Target, a DUF4352 domain-containing protein from Actinomycetota (possibly a single domain of it): MADGYSGPVRILDTNGILLTVGTVDLTPEEGGSWGGKLRVFDNTGVAGKALRVGLVIPDGPTVTAQLDPHSVDGEFAISEVFGVGPAPF

Starting nanobody: QVQLVESGGGLVQPGGSLRLSCAASGSSISDYNMGWYRQAPGEQRESVASMSPVGNTKYADSVKGRFTISRDNAKNTVALQMNSLKPEDTAVYYCHAATFEGWGVIEYWGQGTQVTVSS

The site combined target strands, including T20 to T23, R39 to F41 and F76, with loops carrying L18, D42 to G45 and E75. The nanobody's CDR3 lay against the strands, CDR2 reached the loops around L18 and N43, and N33 of CDR1 touched the target's F41 and N43. Numbering is sequential along each chain, with no antibody scheme.

All structures and binding effects here were computed, not measured. Each variant was built on, and compared with, the best design so far, called the reference.

## Variant 1

Swapping K to N at position 58, T to A at 99 and V to T at 105 was predicted to be strongly deleterious. No reliable pose emerged. The binder's K58 had formed a salt bridge with target D42, which neutral asparagine cannot do, and V105 had rested on target F76, probably a poorer partner for polar threonine.

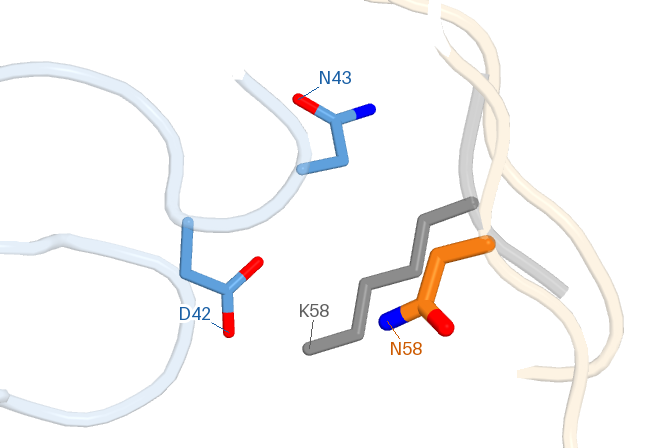
K to N at position 58 beside target D42 and N43, with the old side chain gray, the new one orange and target residues blue. Dashes in these pictures mark polar contacts in a single prediction; the description keeps to bonds found in a majority of the models.

## Variant 2

With N to L at position 33, V to I at 54 and F to R at 100, the nanobody was far less likely to bind, by the model. Its placement was uncertain. Binder F100 had covered the target's G22, T23, R39 to F41 and F76, a partly aromatic patch that plausibly disfavored a charge.

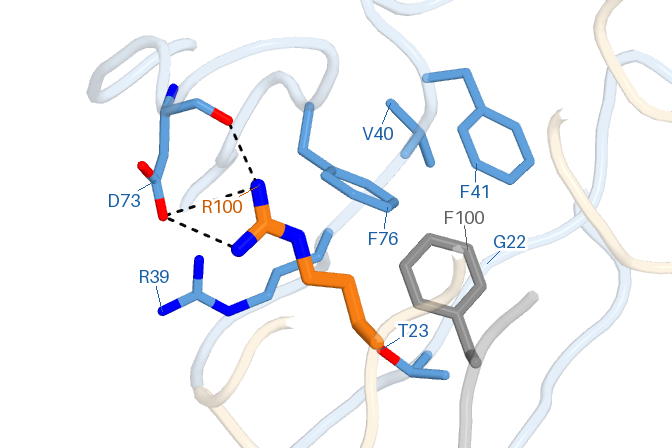
F to R at position 100 near target G22, T23, F41 and F76.

## Variant 3

S to K at position 50, P to V at 53 and N to D at 56 proved superior by the score. Where serine had hydrogen-bonded to target N43, lysine bridged to both D42 and E75, a natural match for these two acids. Binder V53 added target T20 to the existing V21 contact, and D56 gained a hydrogen bond to the target's G45 backbone. Any of these could have helped, and all were carried forward.

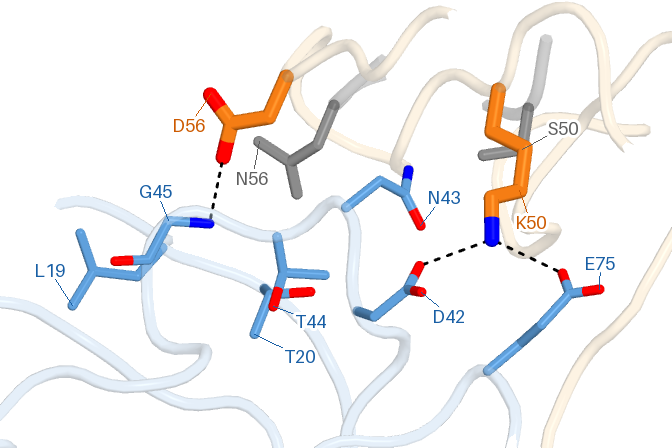
N to D at position 56 and S to K at 50, with target D42 to G45 and E75.

## Variant 4

N to V at position 33, S to T at 52 and F to W at 100 were predicted to make binding much weaker. The complex could not be modelled with confidence. Valine lacked the amide that had bonded to target N43, and tryptophan may have been too large for the phenylalanine's place.

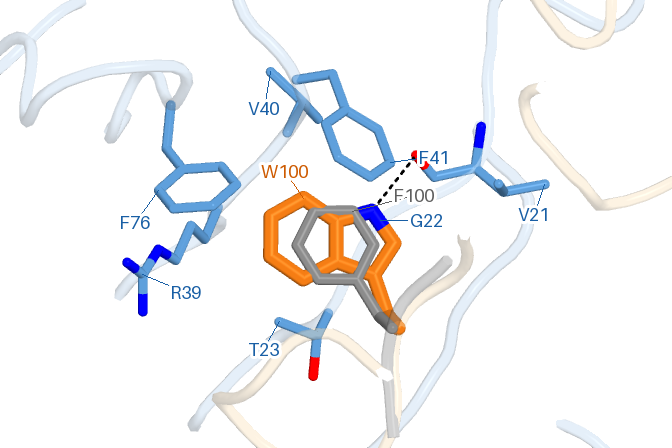
F to W at position 100 against target V21 to T23, F41 and F76.

## Variant 5

The combination of N to Q at position 33, K to S at 50 and D to N at 56 was far inferior by the score. Glutamine still touched target F41 but lost the hydrogen bond to N43. The two reversions gave up the salt bridges to target D42 and E75 and the bond to G45, suggesting that this polar network mattered.

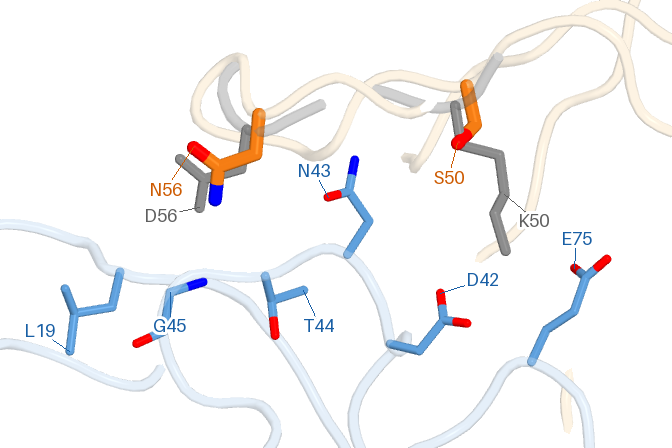
D to N at position 56 and K to S at 50, facing target D42 to G45 and E75.

## Variant 6

M to I at position 51, V to I at 53 and G to R at 102 gave a design predicted to bind more tightly. The longer I53 reached target L18 as well as T20 and V21, while position 51 stayed peripheral. Arginine lost the glycine's backbone bond to target T23 and only grazed G7 and P8, and binder W103 lost contact with target T23 to D25. These mixed changes did not clearly explain the gain. This became the reference.

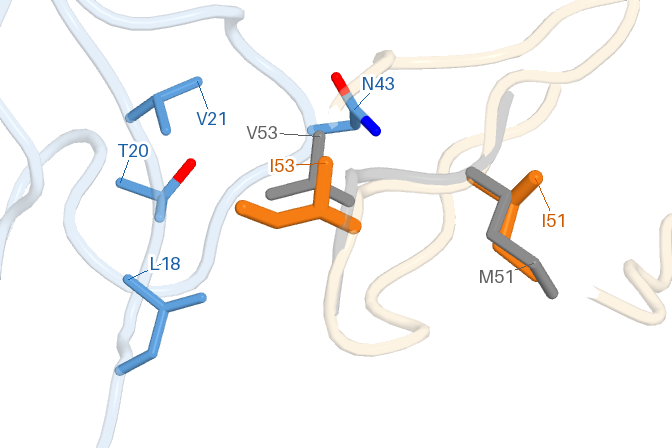
V to I at position 53 and M to I at 51, with target L18, T20, V21 and N43.

## Variant 7

The model rated binding far less likely after K to S at position 50, D to N at 56 and K to N at 58. It found no dependable pose. Both lysines facing target D42 were gone, a likely cause, as was the aspartate that had bonded to the target's G45 backbone.

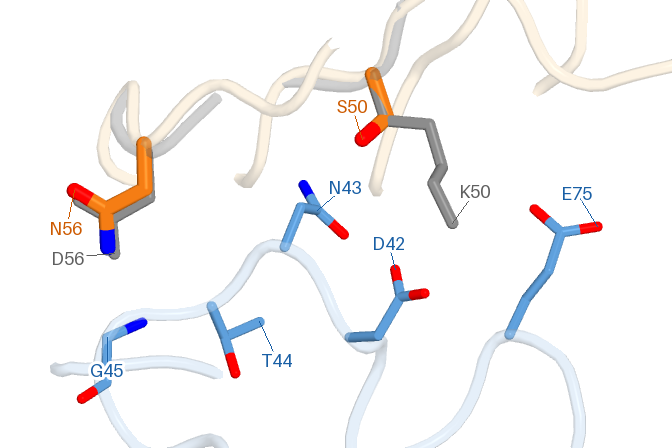
K to S at position 50 and D to N at 56, overlaid on the reference pose beside target D42 to G45 and E75.

## Variant 8

N to F at position 33, I to R at 53 and F to G at 100 were predicted to be highly deleterious. The binding geometry was unresolved. Glycine removed the ring lying on target F41 and F76, and arginine brought charge to a position that had faced target L18 and V21.

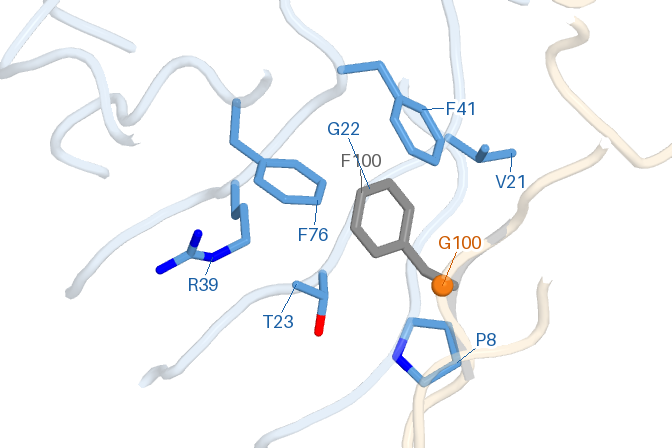
F to G at position 100, overlaid on the reference pose near target V21 to T23, F41 and F76.

## Variant 9

Predicted binding was much weaker with D to G at position 56, A to Y at 98 and F to S at 100. No convincing complex formed. Binder A98 had sat directly against target F41, so tyrosine may have crowded it, while serine offered little to replace the ring at 100.

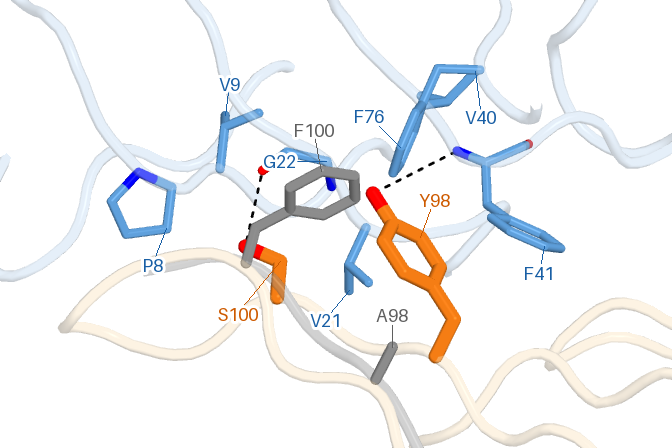
F to S at position 100 and A to Y at 98, near target V21, F41 and F76.

## Variant 10

D to S at position 31, N to M at 33 and F to H at 100 scored as far inferior. Position 31 made no lasting contact either way. Methionine touched target F41 and N43 without the hydrogen bond. Histidine gained a bond to target T23 but lost V40 and F76, hinting that a polar ring was a poor substitute.

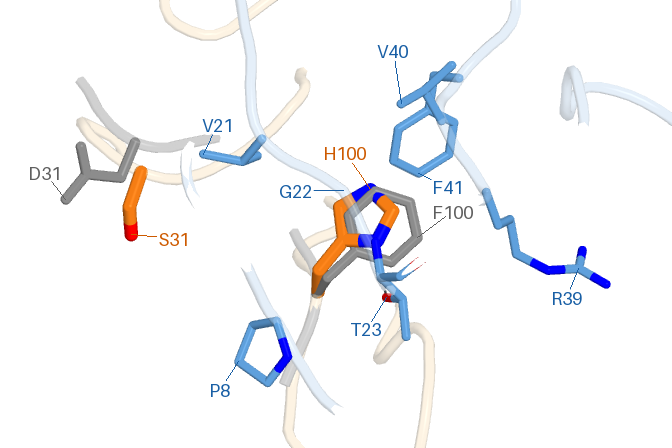
F to H at position 100 and D to S at 31, with target V21 to T23 and F41.

## Variant 11

Together, I to V at position 53, E to S at 101 and V to I at 105 were predicted to be beneficial. Binder I105 touched target F41 as well as F76, so its extra carbon may have filled out the hydrophobic contact. Position 101 stayed marginal, V53 gave up target L18, and binder F100 lost target V40. All three swaps entered the reference.

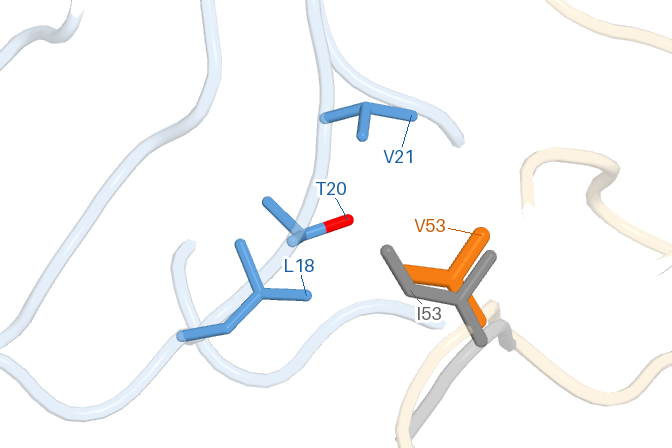
I to V at position 53 beside target L18, T20 and V21.

## Variant 12

N to R at position 33, I to Y at 51 and S to T at 101 left the design inferior by the score. Arginine kept the contacts with target F41 and N43 and even added a salt bridge to E75, while the other two positions remained at the fringe. The contacts did not account for the decline.

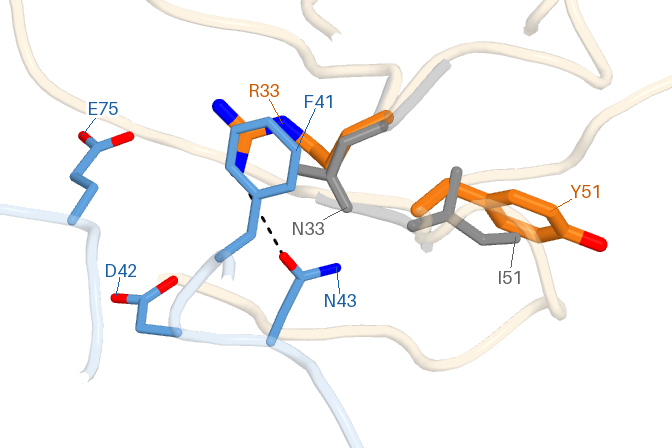
N to R at position 33 and I to Y at 51, with target F41, N43 and E75.

## Variant 13

Swapping K to A at position 50, S to M at 52 and K to E at 58 made binding far less likely, by the model. No pose was trustworthy. Alanine could not bridge target D42 and E75, and glutamate presumably repelled D42.

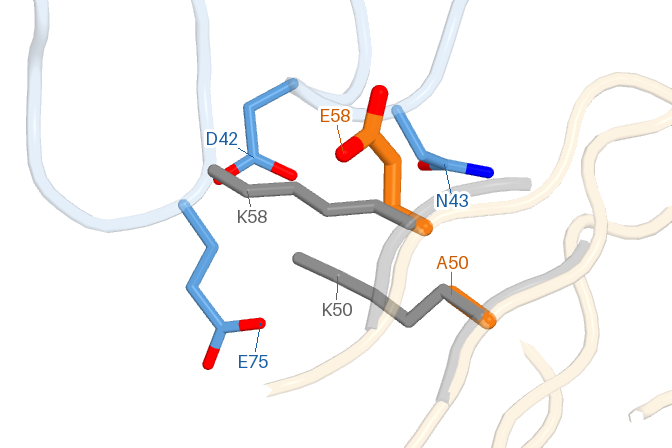
K to A at position 50 and K to E at 58, overlaid on the reference pose by target D42, N43 and E75.

## Variant 14

A design with K to N at position 58, A to G at 98 and F to L at 100 was predicted to bind far more weakly. It could not be placed reliably. The swaps removed a charge beside target D42 and trimmed two side chains that had touched target F41.

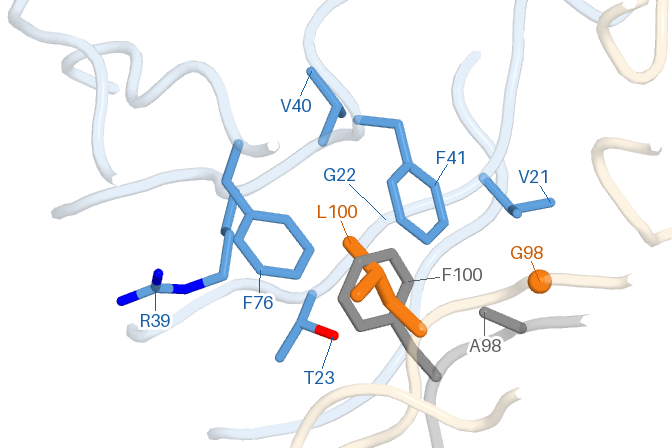
F to L at position 100 and A to G at 98, near target V21 to T23, F41 and F76.

## Variant 15

S to L at position 52, V to Y at 54 and K to N at 58 had a strongly deleterious predicted effect. The pose was again uncertain. Tyrosine may have fitted poorly where valine had met target L18 and L19, but the loss of binder K58 could also explain the result.

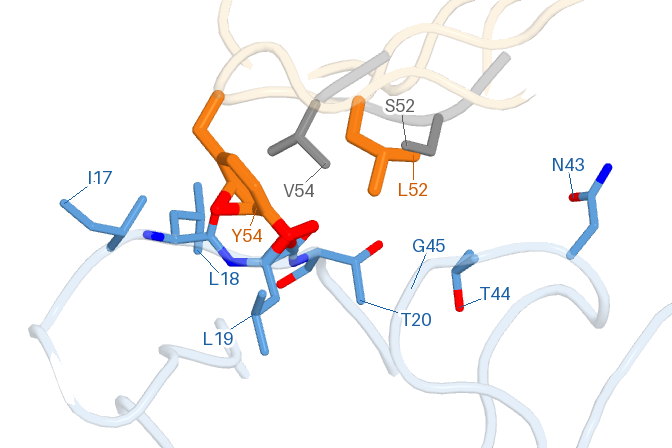
V to Y at position 54 and S to L at 52, near target L18 to T20 and N43 to G45.

## Variant 16

By the score, V to P at position 53, S to A at 101 and R to G at 102 were far inferior. Proline only brushed target T20, where valine had packed against T20 and V21. Positions 101 and 102 had little contact before or after, so position 53 was the most visible suspect, though backbone effects in CDR3 were also possible.

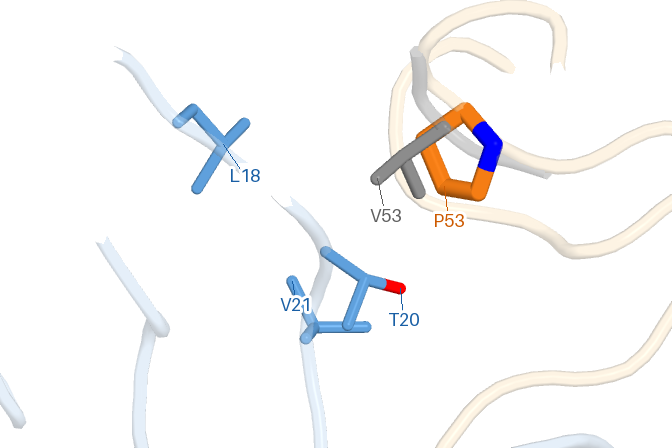
V to P at position 53 beside target L18, T20 and V21.

## Variant 17

K to S at position 50, D to G at 56 and F to L at 100 sharply lowered the modelled likelihood of binding. No credible pose was found. The swaps removed both the charged partners of the target's D42 to G45 loop and the ring against its F41 and F76.

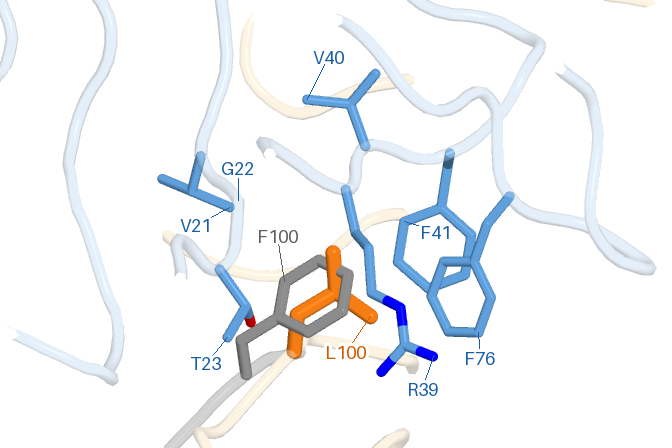
F to L at position 100 against target V21 to T23, F41 and F76.

## The best design and its lessons

Variant 11 was the overall best, far superior to the start by the score and with a confidently predicted interface. It carried the swaps from variants 3, 6 and 11, ending with K50, I51, V53, D56, S101, R102 and I105.

Final sequence: QVQLVESGGGLVQPGGSLRLSCAASGSSISDYNMGWYRQAPGEQRESVAKISVVGDTKYADSVKGRFTISRDNAKNTVALQMNSLKPEDTAVYYCHAATFSRWGIIEYWGQGTQVTVSS

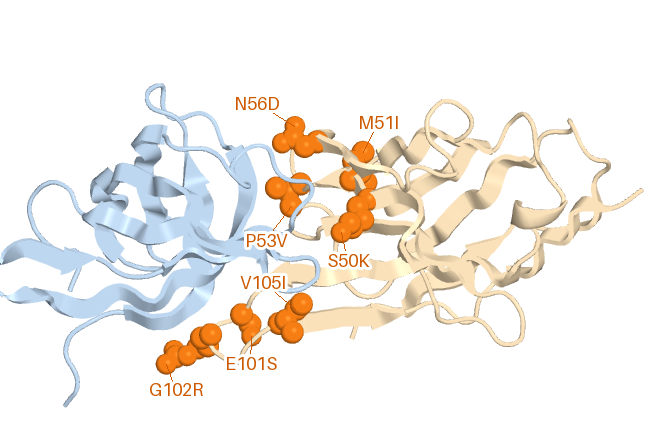
The final complex, with the target pale blue, the binder pale orange and side chains that differ from the start as orange spheres.

Since swaps always came in threes, single-position preferences remained inferences. On the target's strands, the predictions favored hydrophobic cover: phenylalanine at binder position 100 over target V21 to T23, F41 and F76, flanked by a small A98 and an aliphatic I105. They also favored branched aliphatic residues at binder positions 53 and 54 against target L18 to V21, with valine and isoleucine both workable at 53.

At the target's loops, the predictions favored polar partners: lysines at binder positions 50 and 58 for the acidic D42 and E75 patch, D56 for the target's N43 and G45 backbone, N33 for target N43 and framework Y37 for target E75. Every variant that replaced the binder's F100, N33, K50, D56 or K58 fared worse, so the predictions argued against disturbing those residues, and also against proline or arginine at position 53.